Antibody recognition of an AsnC family transcriptional regulator

The target is a transcriptional regulator of the AsnC family: MVVAYVMVKAASGDADRIREAIRDLDGVAEAHIVAGDMDFVVKVDVADPTDVKRVAADGVQAISGVEDTQTYIAMG

The starting antibody Fv, with sequential numbering along each chain (H: heavy, L: light, target residues unprefixed): VH: QVQLVQSGAEVKKPGSSVKVSCKASGYTSTFHNIHWVRQAPGQGLEWIGVIKTNDGRLAYNQKFKGRATITADKSTSTAYMELSSLRSEDTAVYYCARKPPGYSSSDILLAVWGQGTLVTVSS VL: QIQLTQSPSSLSASVGDRVTITCSASSSSKYFYWYQQKPGKAPKAWIYKISNLASGVPSRFSGSGSGTDYTLTISSLQPEDFATYYCQQSESRFATFGGGTKVEIK

A model of the two together, with the target as the first chain:
Amino acid sequence: MVVAYVMVKAASGDADRIREAIRDLDGVAEAHIVAGDMDFVVKVDVADPTDVKRVAADGVQAISGVEDTQTYIAMG
Amino acid sequence: QVQLVQSGAEVKKPGSSVKVSCKASGYTSTFHNIHWVRQAPGQGLEWIGVIKTNDGRLAYNQKFKGRATITADKSTSTAYMELSSLRSEDTAVYYCARKPPGYSSSDILLAVWGQGTLVTVSS
Amino acid sequence: QIQLTQSPSSLSASVGDRVTITCSASSSSKYFYWYQQKPGKAPKAWIYKISNLASGVPSRFSGSGSGTDYTLTISSLQPEDFATYYCQQSESRFATFGGGTKVEIK
């Protein structure tokens, strides 16, 4: 089991739609709109590290309005 | 390499109910959706429904709405499909299946399948 | 709800033949798949997103189509290809399977 946190930067004005699209992806446990330099914090819970990349790069990054992601794999 | 392991074959009388289980192997494994598909002897595949385990959202084939109940227990990584008011036409192999990580709810590639559970309804 | 019409329902062909299976949808969707199923076994994902071969699928298989009309083609049929092939389409959270095409080797 691998837990990761994906920080998401997105275009303004569409946060609710983007949050729901992120929550809809298999492997996403939680997605939260946040204040600060990033727009969303996403908890990813998958079987192995390559699946983290699938969720972040193939899933989240592909959502219309997502500009960038940064991924942090939990070590403890 | 998550596997889906289903409960054993069942023989039921018409009018009764059956509840088939589907357990994701390794309880550190995550499951986020479980689809149910059946196949009557000599017939094609028929999609029954899906549960999205993280929020409990459900969708059912209209044919089964009112008779099928899909549930999940995240603590045991187990999904269930219950079919009520059984008829001889419900004799089938019942499969659970899931999608790869990173797929949206509209993108239903069933990449991992359980071994199937034969339910026989004998009149 | 999407409806899929798959044809033929069965066919019989010789080793080396080119085989084509068709699937017509009642409405278009970009999420279109093929599965192979052998007797007594669960289906296997075979072709995904119209034309991409699943891992381990021989290159003699191909998929094509757009809109409402899709095909699976086997360029040179082999004895191990006897099986039933199902098309599948999805939209929103709903999936629909075609009726299947049983491929038999002469």

All structures and effects described here are computed predictions, not measurements, and may not reflect real binding.

The first mutant carries H:N33S, replacing a CDR-H1 asparagine that hydrogen-bonds to D26 in a target loop. Modeling suggests a large gain in affinity, and the mutant becomes the parent sequence. Serine bonds to D26 through both its side chain and its backbone. Its shorter reach probably lets the loops sit closer, outweighing the backbone bonds that H:H32 loses to D45 and H:K52 to D24.

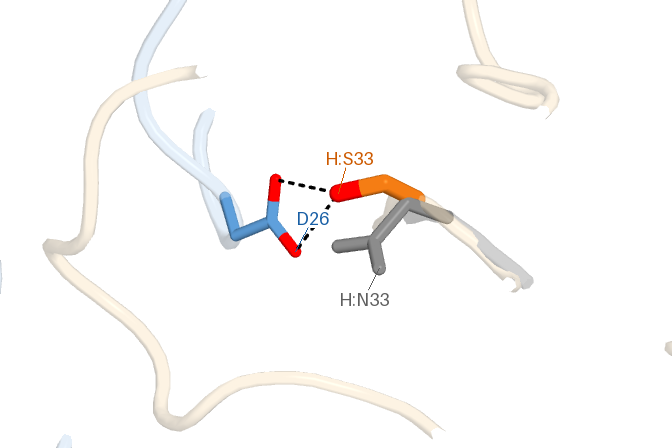
H:N33S beside D26, with the old side chain gray, the new one orange and the target blue. Throughout, dashed lines are the polar contacts of just the one model drawn; the discussion ignores those that don't recur across predictions.

The next mutant combines H:T28L, H:T30R and H:K99R. H:T28 has no steady partner, H:T30 grazes D45, and H:K99 in CDR-H3 grazes D26. Predicted affinity stays about level with the parent sequence, which is kept. H:R99 forms a salt bridge with D26 and bonds to the D24 backbone, while the other new residues make no lasting contact. The added bonds bring no evident net benefit.

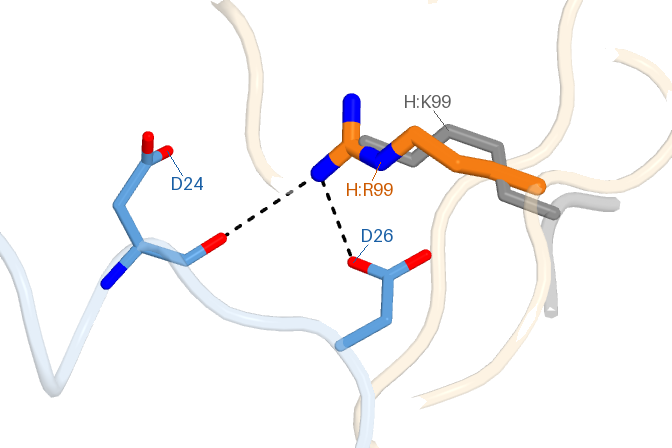
H:K99R with D24 and D26.

H:P100S replaces a CDR-H3 proline that lightly touches D26. This mutant is expected to fall far short of the parent sequence in binding. Serine brushes D26 and R54, so the contacts do not explain the loss. Proline restricts backbone rotation and may hold the loop in its binding shape.

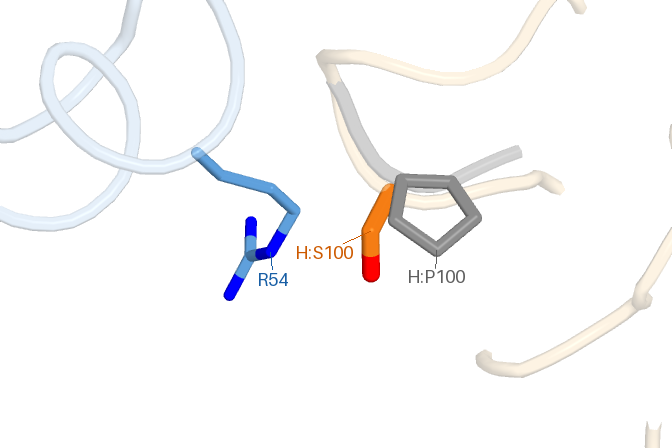
H:P100S with R54.

H:N54I and H:D55E in CDR-H2 come together with H:Y103N in CDR-H3. The old residues respectively bond to the V28 backbone, pair with R23 and share a backbone hydrogen bond with D26. In the model, these replacements strengthen binding, and all three are carried forward. H:E55 and H:N103 preserve the earlier interactions, while H:I54 gives up the bond to V28, and H:Y27 gains one to D45. The longer glutamate may reach R23 more comfortably, but no replacement can be credited alone.

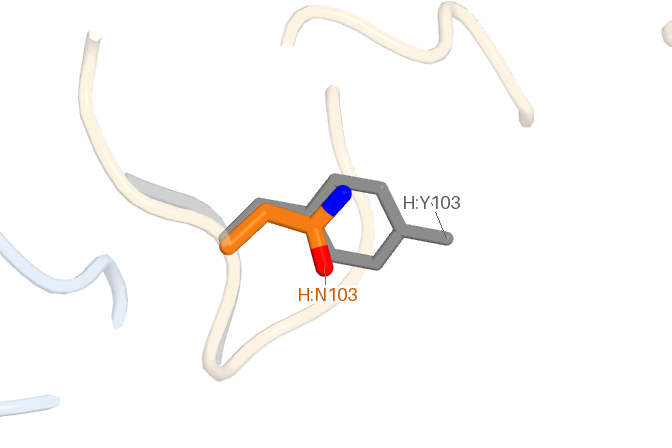
H:Y103N, with no target residue near enough to draw.

Another mutant joins H:F31N, H:K99I and H:N103Y. H:F31 lies against G27, V28, A29 and D45, H:K99 now forms a salt bridge with D26, and H:N103 bonds to the D26 backbone. Modeling suggests that affinity is roughly retained, and the parent sequence stays. H:N31 bonds to the backbones of R23, L25, G27 and V28, H:I99 rests against D26, and H:Y103 keeps the backbone bond. New hydrogen bonds may offset the lost aromatic packing and ion pair.

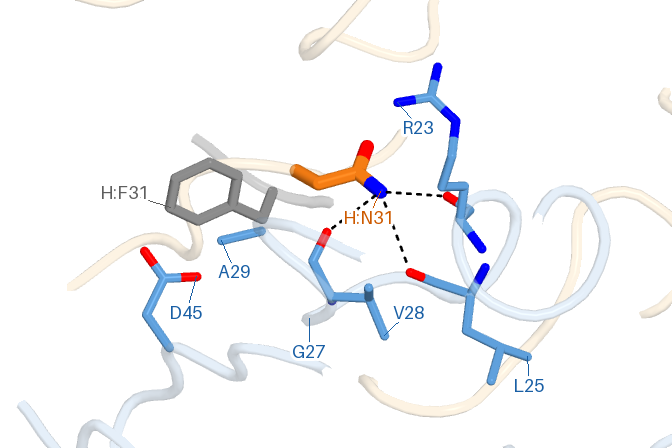
H:F31N with R23, L25, G27, V28, A29 and D45.

H:Y27G and H:F31M remove two aromatic rings from CDR-H1. The tyrosine touches M1, V46 and A47 and hydrogen-bonds to D45 and V46, while the phenylalanine covers G27 to A29 and D45. Predicted affinity is on a par with the parent sequence, which is retained. Neither new residue holds a steady contact, suggesting that this packing is dispensable despite its extent.

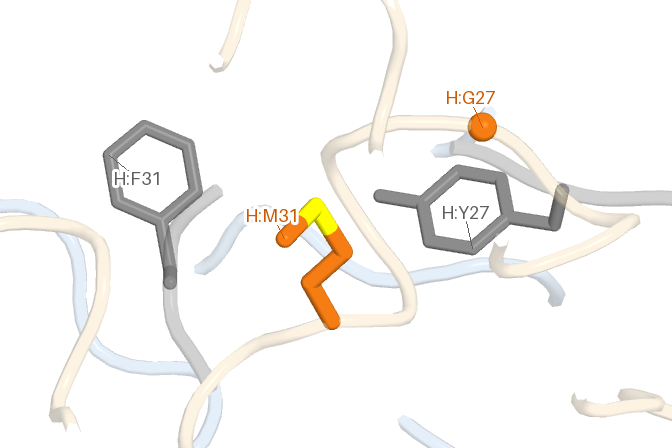
H:F31M and H:Y27G, with the old binder laid onto the new pose and no target residue near enough to draw.

H:S105I replaces a CDR-H3 serine whose hydroxyl and backbone both bond to D24, on a target helix. The mutant is expected to bind far more weakly than the parent sequence. Isoleucine touches D24 but makes neither bond. The likely cost is a carboxylate pressed against hydrocarbon where it previously had a hydrogen-bond donor.

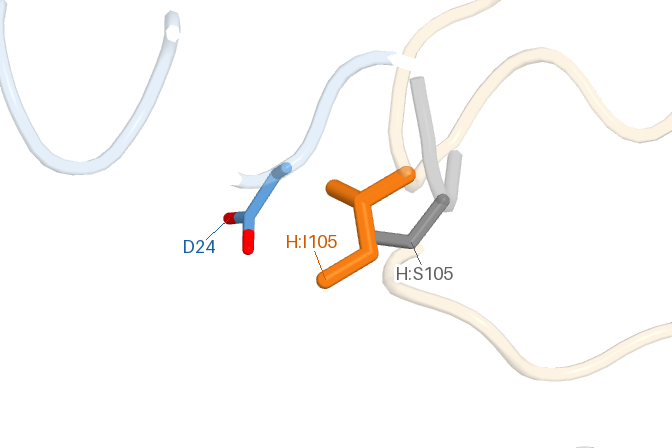
H:S105I with D24.

H:F31R, H:S33Y and H:K52I change the ring over G27 to A29, the serine bonded to D26, and a CDR-H2 lysine bonded to the R23 and D24 backbones. Together they severely impair predicted binding. The model cannot place this mutant reliably, so its contacts are unknown. Crowding by tyrosine and loss of the lysine's bonds are both plausible causes.

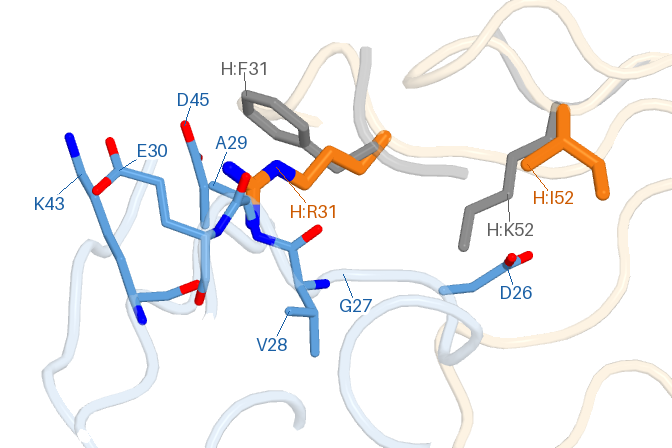
H:F31R and H:K52I laid onto the earlier pose, with D26 to E30, K43 and D45.

H:N103Y and H:S104Y alter neighbors in CDR-H3, one bonded to the D26 backbone and the other skimming D24 and L25. Modeling suggests a large loss of affinity. H:Y103 keeps its bond, and H:Y104 reaches L25, I63 and the G59 backbone, while H:Y27 loses contacts along D45 to A47. Since H:Y103 is tolerated in other mutants, the bulk of H:Y104 is the likelier cause, perhaps by disturbing how the loops sit.

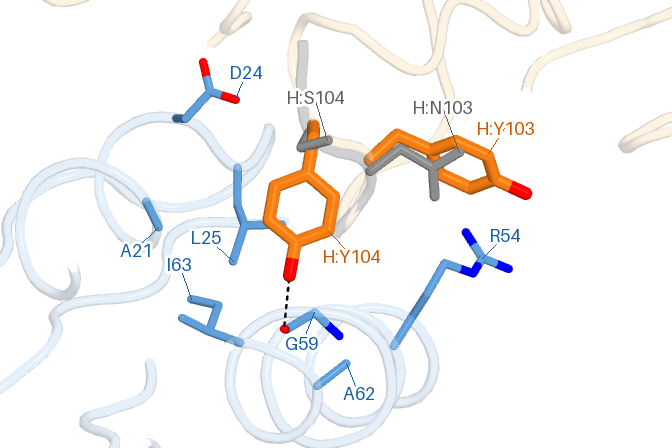
H:S104Y and H:N103Y with target residues including D24, L25, G59 and I63.

H:P100S and H:P101D replace consecutive prolines that lean on R54, the second also touching D51. Predicted affinity drops far below that of the parent sequence, and no dependable pose emerges. H:P100S is already damaging alone. Aspartate may further loosen the loop or repel D51, but its share cannot be separated.

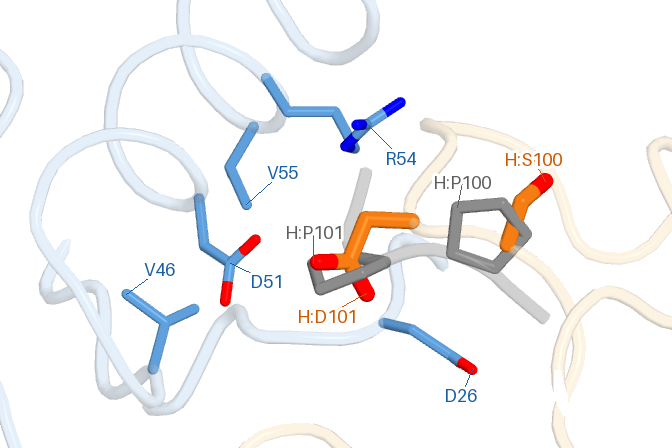
H:P101D and H:P100S laid onto the earlier pose, with D26, V46, D51, R54 and V55.

H:H32Y replaces a CDR-H1 histidine resting against D26, and H:A111E replaces a CDR-H3 alanine with no steady target contact. The mutant is expected to surpass the parent sequence in binding, and both replacements are carried forward. Tyrosine covers D26 and G27, and glutamate forms a salt bridge with R54 on a target helix. H:T28 also takes over from H:Y27 in bonding to D45. Broader packing and the new ion pair may both contribute.

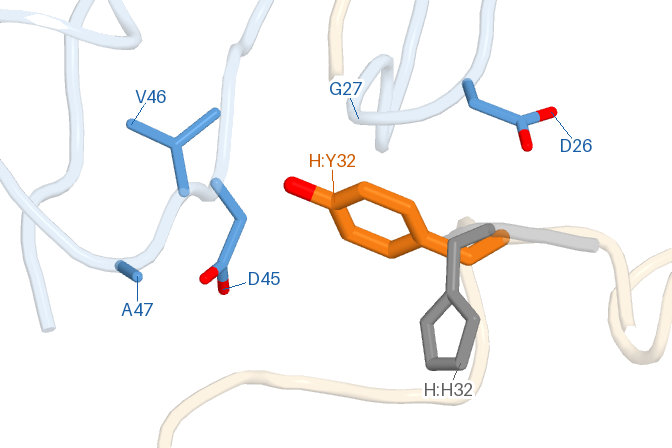
H:H32Y with D26, G27, D45, V46 and A47.

H:Y32V and H:G102A change that tyrosine over D26 and G27 and a CDR-H3 glycine that bonds backbone to backbone with D26. Placed in the parent sequence, they sharply weaken modeled binding, and the bound arrangement becomes uncertain. Valine offers less packing surface, and even a methyl group may obstruct the close approach that glycine allows.

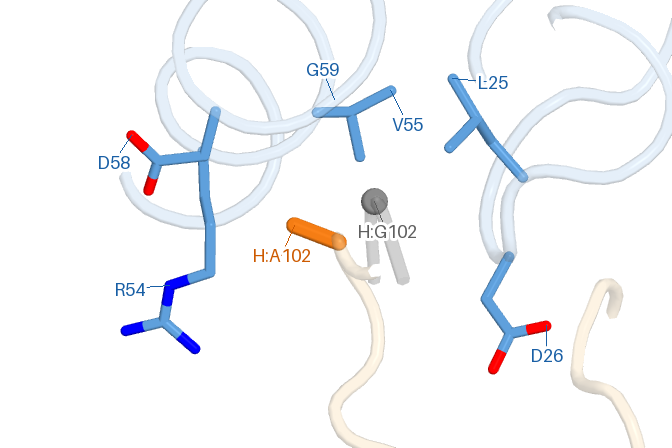
H:G102A with L25, D26, R54, V55, D58 and G59.

H:S33K and H:R57K replace the serine bonded to D26 and a CDR-H2 arginine paired with D24. Modeling suggests that the binder loses affinity. H:K33 forms salt bridges with D24 and D26, but H:K57 has no steady partner, and H:K52 loses its bonds to D24, L25 and D26. The long lysine at H:33 may displace H:K52 from an acidic site that is already well served.

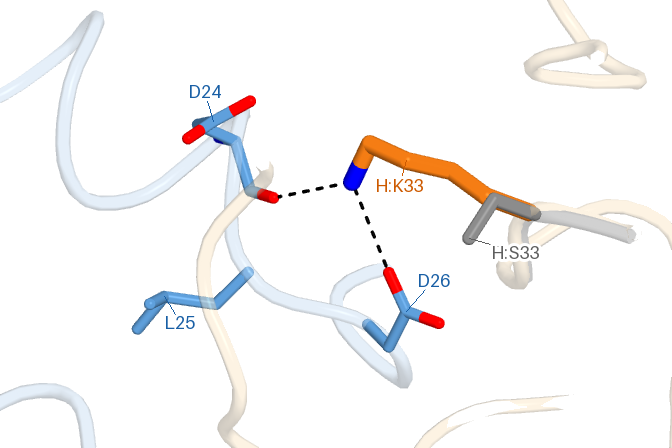
H:S33K with D24, L25 and D26.

H:E111Y replaces the glutamate paired with R54. Predicted affinity falls relative to the parent sequence. Tyrosine finds no lasting contact, and because this replacement is made alone, it supports the inference that the salt bridge is useful.

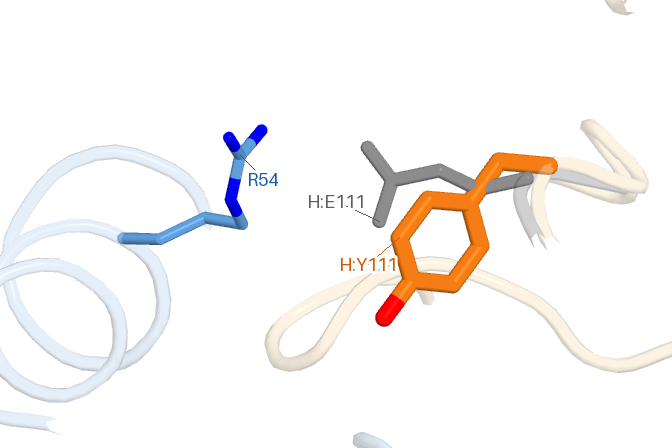
H:E111Y with R54.

H:I54L, H:P101I and H:G102R alter an isoleucine grazing A29, the proline against D51 and R54, and the glycine bonded to D26. Binding is expected to fall far short of the parent sequence. The binder shifts, with H:I101 against D26, D51 and V55 and H:L54 out of steady contact. H:R102 loses the backbone bond and lies against D58 and the like-charged R54. Crowding and repulsion there probably contribute.

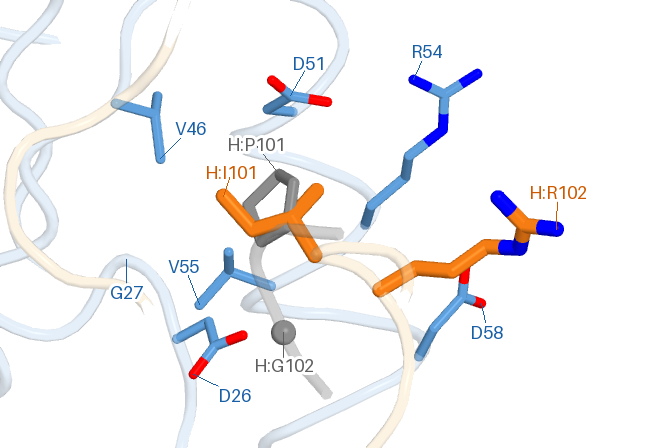
H:P101I and H:G102R with target residues including D26, D51, R54, V55 and D58.

H:K52Q, H:I54L and H:G102I change the lysine that engages D26 and the R23 to L25 backbone, the isoleucine near A29, and the glycine bonded to D26. The combination greatly impairs predicted binding and yields no trustworthy pose. Loss of the positive charge may matter, as may a branched side chain where glycine has none.

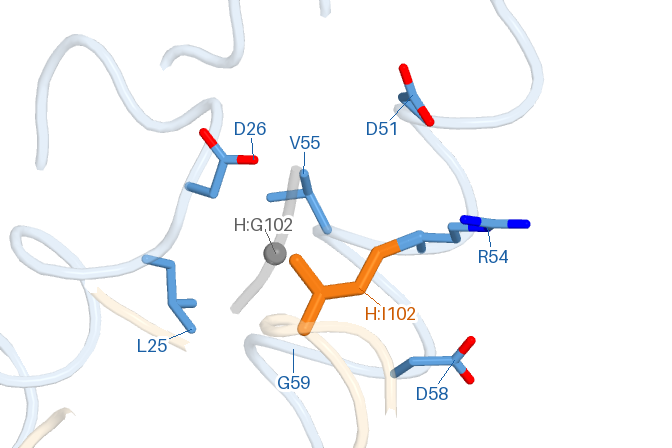
H:G102I with target residues including L25, D26, R54, V55 and D58.

H:G26M, H:R57Y and H:S105K replace a CDR-H1 glycine brushing A47 and the arginine and serine that hold D24. Modeling suggests a large loss of affinity. H:M26 makes no steady contact, H:Y57 only skims D24 and D26, and H:K105 touches D24 without forming a salt bridge. Stripping D24 of these polar bonds is the likely cause, consistent with H:S105I.

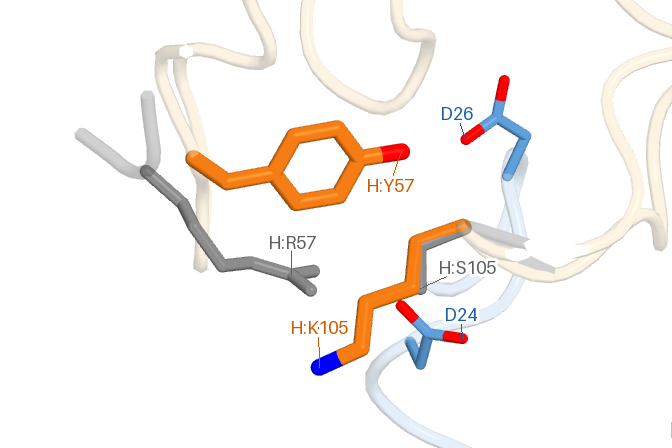
H:S105K and H:R57Y with D24 and D26.

The best design overall carries H:H32Y, H:N33S, H:N54I, H:D55E, H:Y103N and H:A111E. Its interface is modeled with confidence, and it is predicted to bind far better than the starting antibody.

Its sequence is: VH: QVQLVQSGAEVKKPGSSVKVSCKASGYTSTFYSIHWVRQAPGQGLEWIGVIKTIEGRLAYNQKFKGRATITADKSTSTAYMELSSLRSEDTAVYYCARKPPGNSSSDILLEVWGQGTLVTVSS VL: QIQLTQSPSSLSASVGDRVTITCSASSSSKYFYWYQQKPGKAPKAWIYKISNLASGVPSRFSGSGSGTDYTLTISSLQPEDFATYYCQQSESRFATFGGGTKVEIK

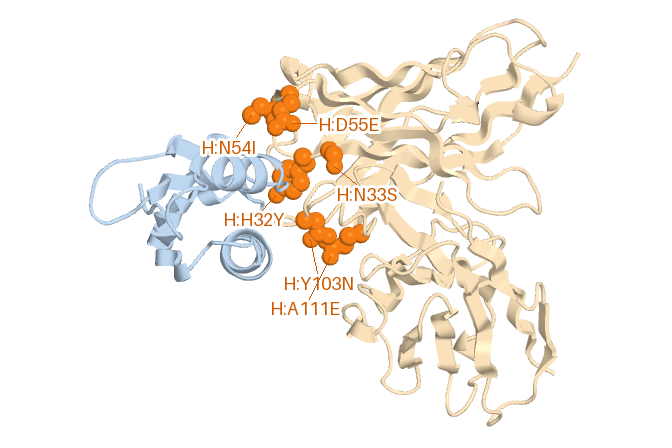
The final complex, with the target pale blue, the binder pale orange and the side chains that differ from the start as orange spheres.

The predictions favor a heavy chain that surrounds D24 and D26 with closely fitted hydrogen-bond donors. The clearest cases are the small serines at H:33, facing D26, and H:105, facing D24. Positive residues at H:52 and H:57 appear to support them, although that evidence comes from combined replacements. In CDR-H3, the predictions favor proline at H:100 and, less directly, proline at H:101, glycine at H:102 and a small residue at H:104. Glutamate at H:111 suits R54, while an acid at H:55 pairs with R23 and tyrosine at H:32 covers D26 and G27.

Positions H:27, H:31, H:99 and H:103 appear more permissive. The predictions disfavor bulky residues at the small, close-fitting positions, removal of the CDR-H3 prolines, and loss of the polar partners of D24. Extra positive charge near the aspartates is not predicted to help when it comes at the expense of bonds already in place.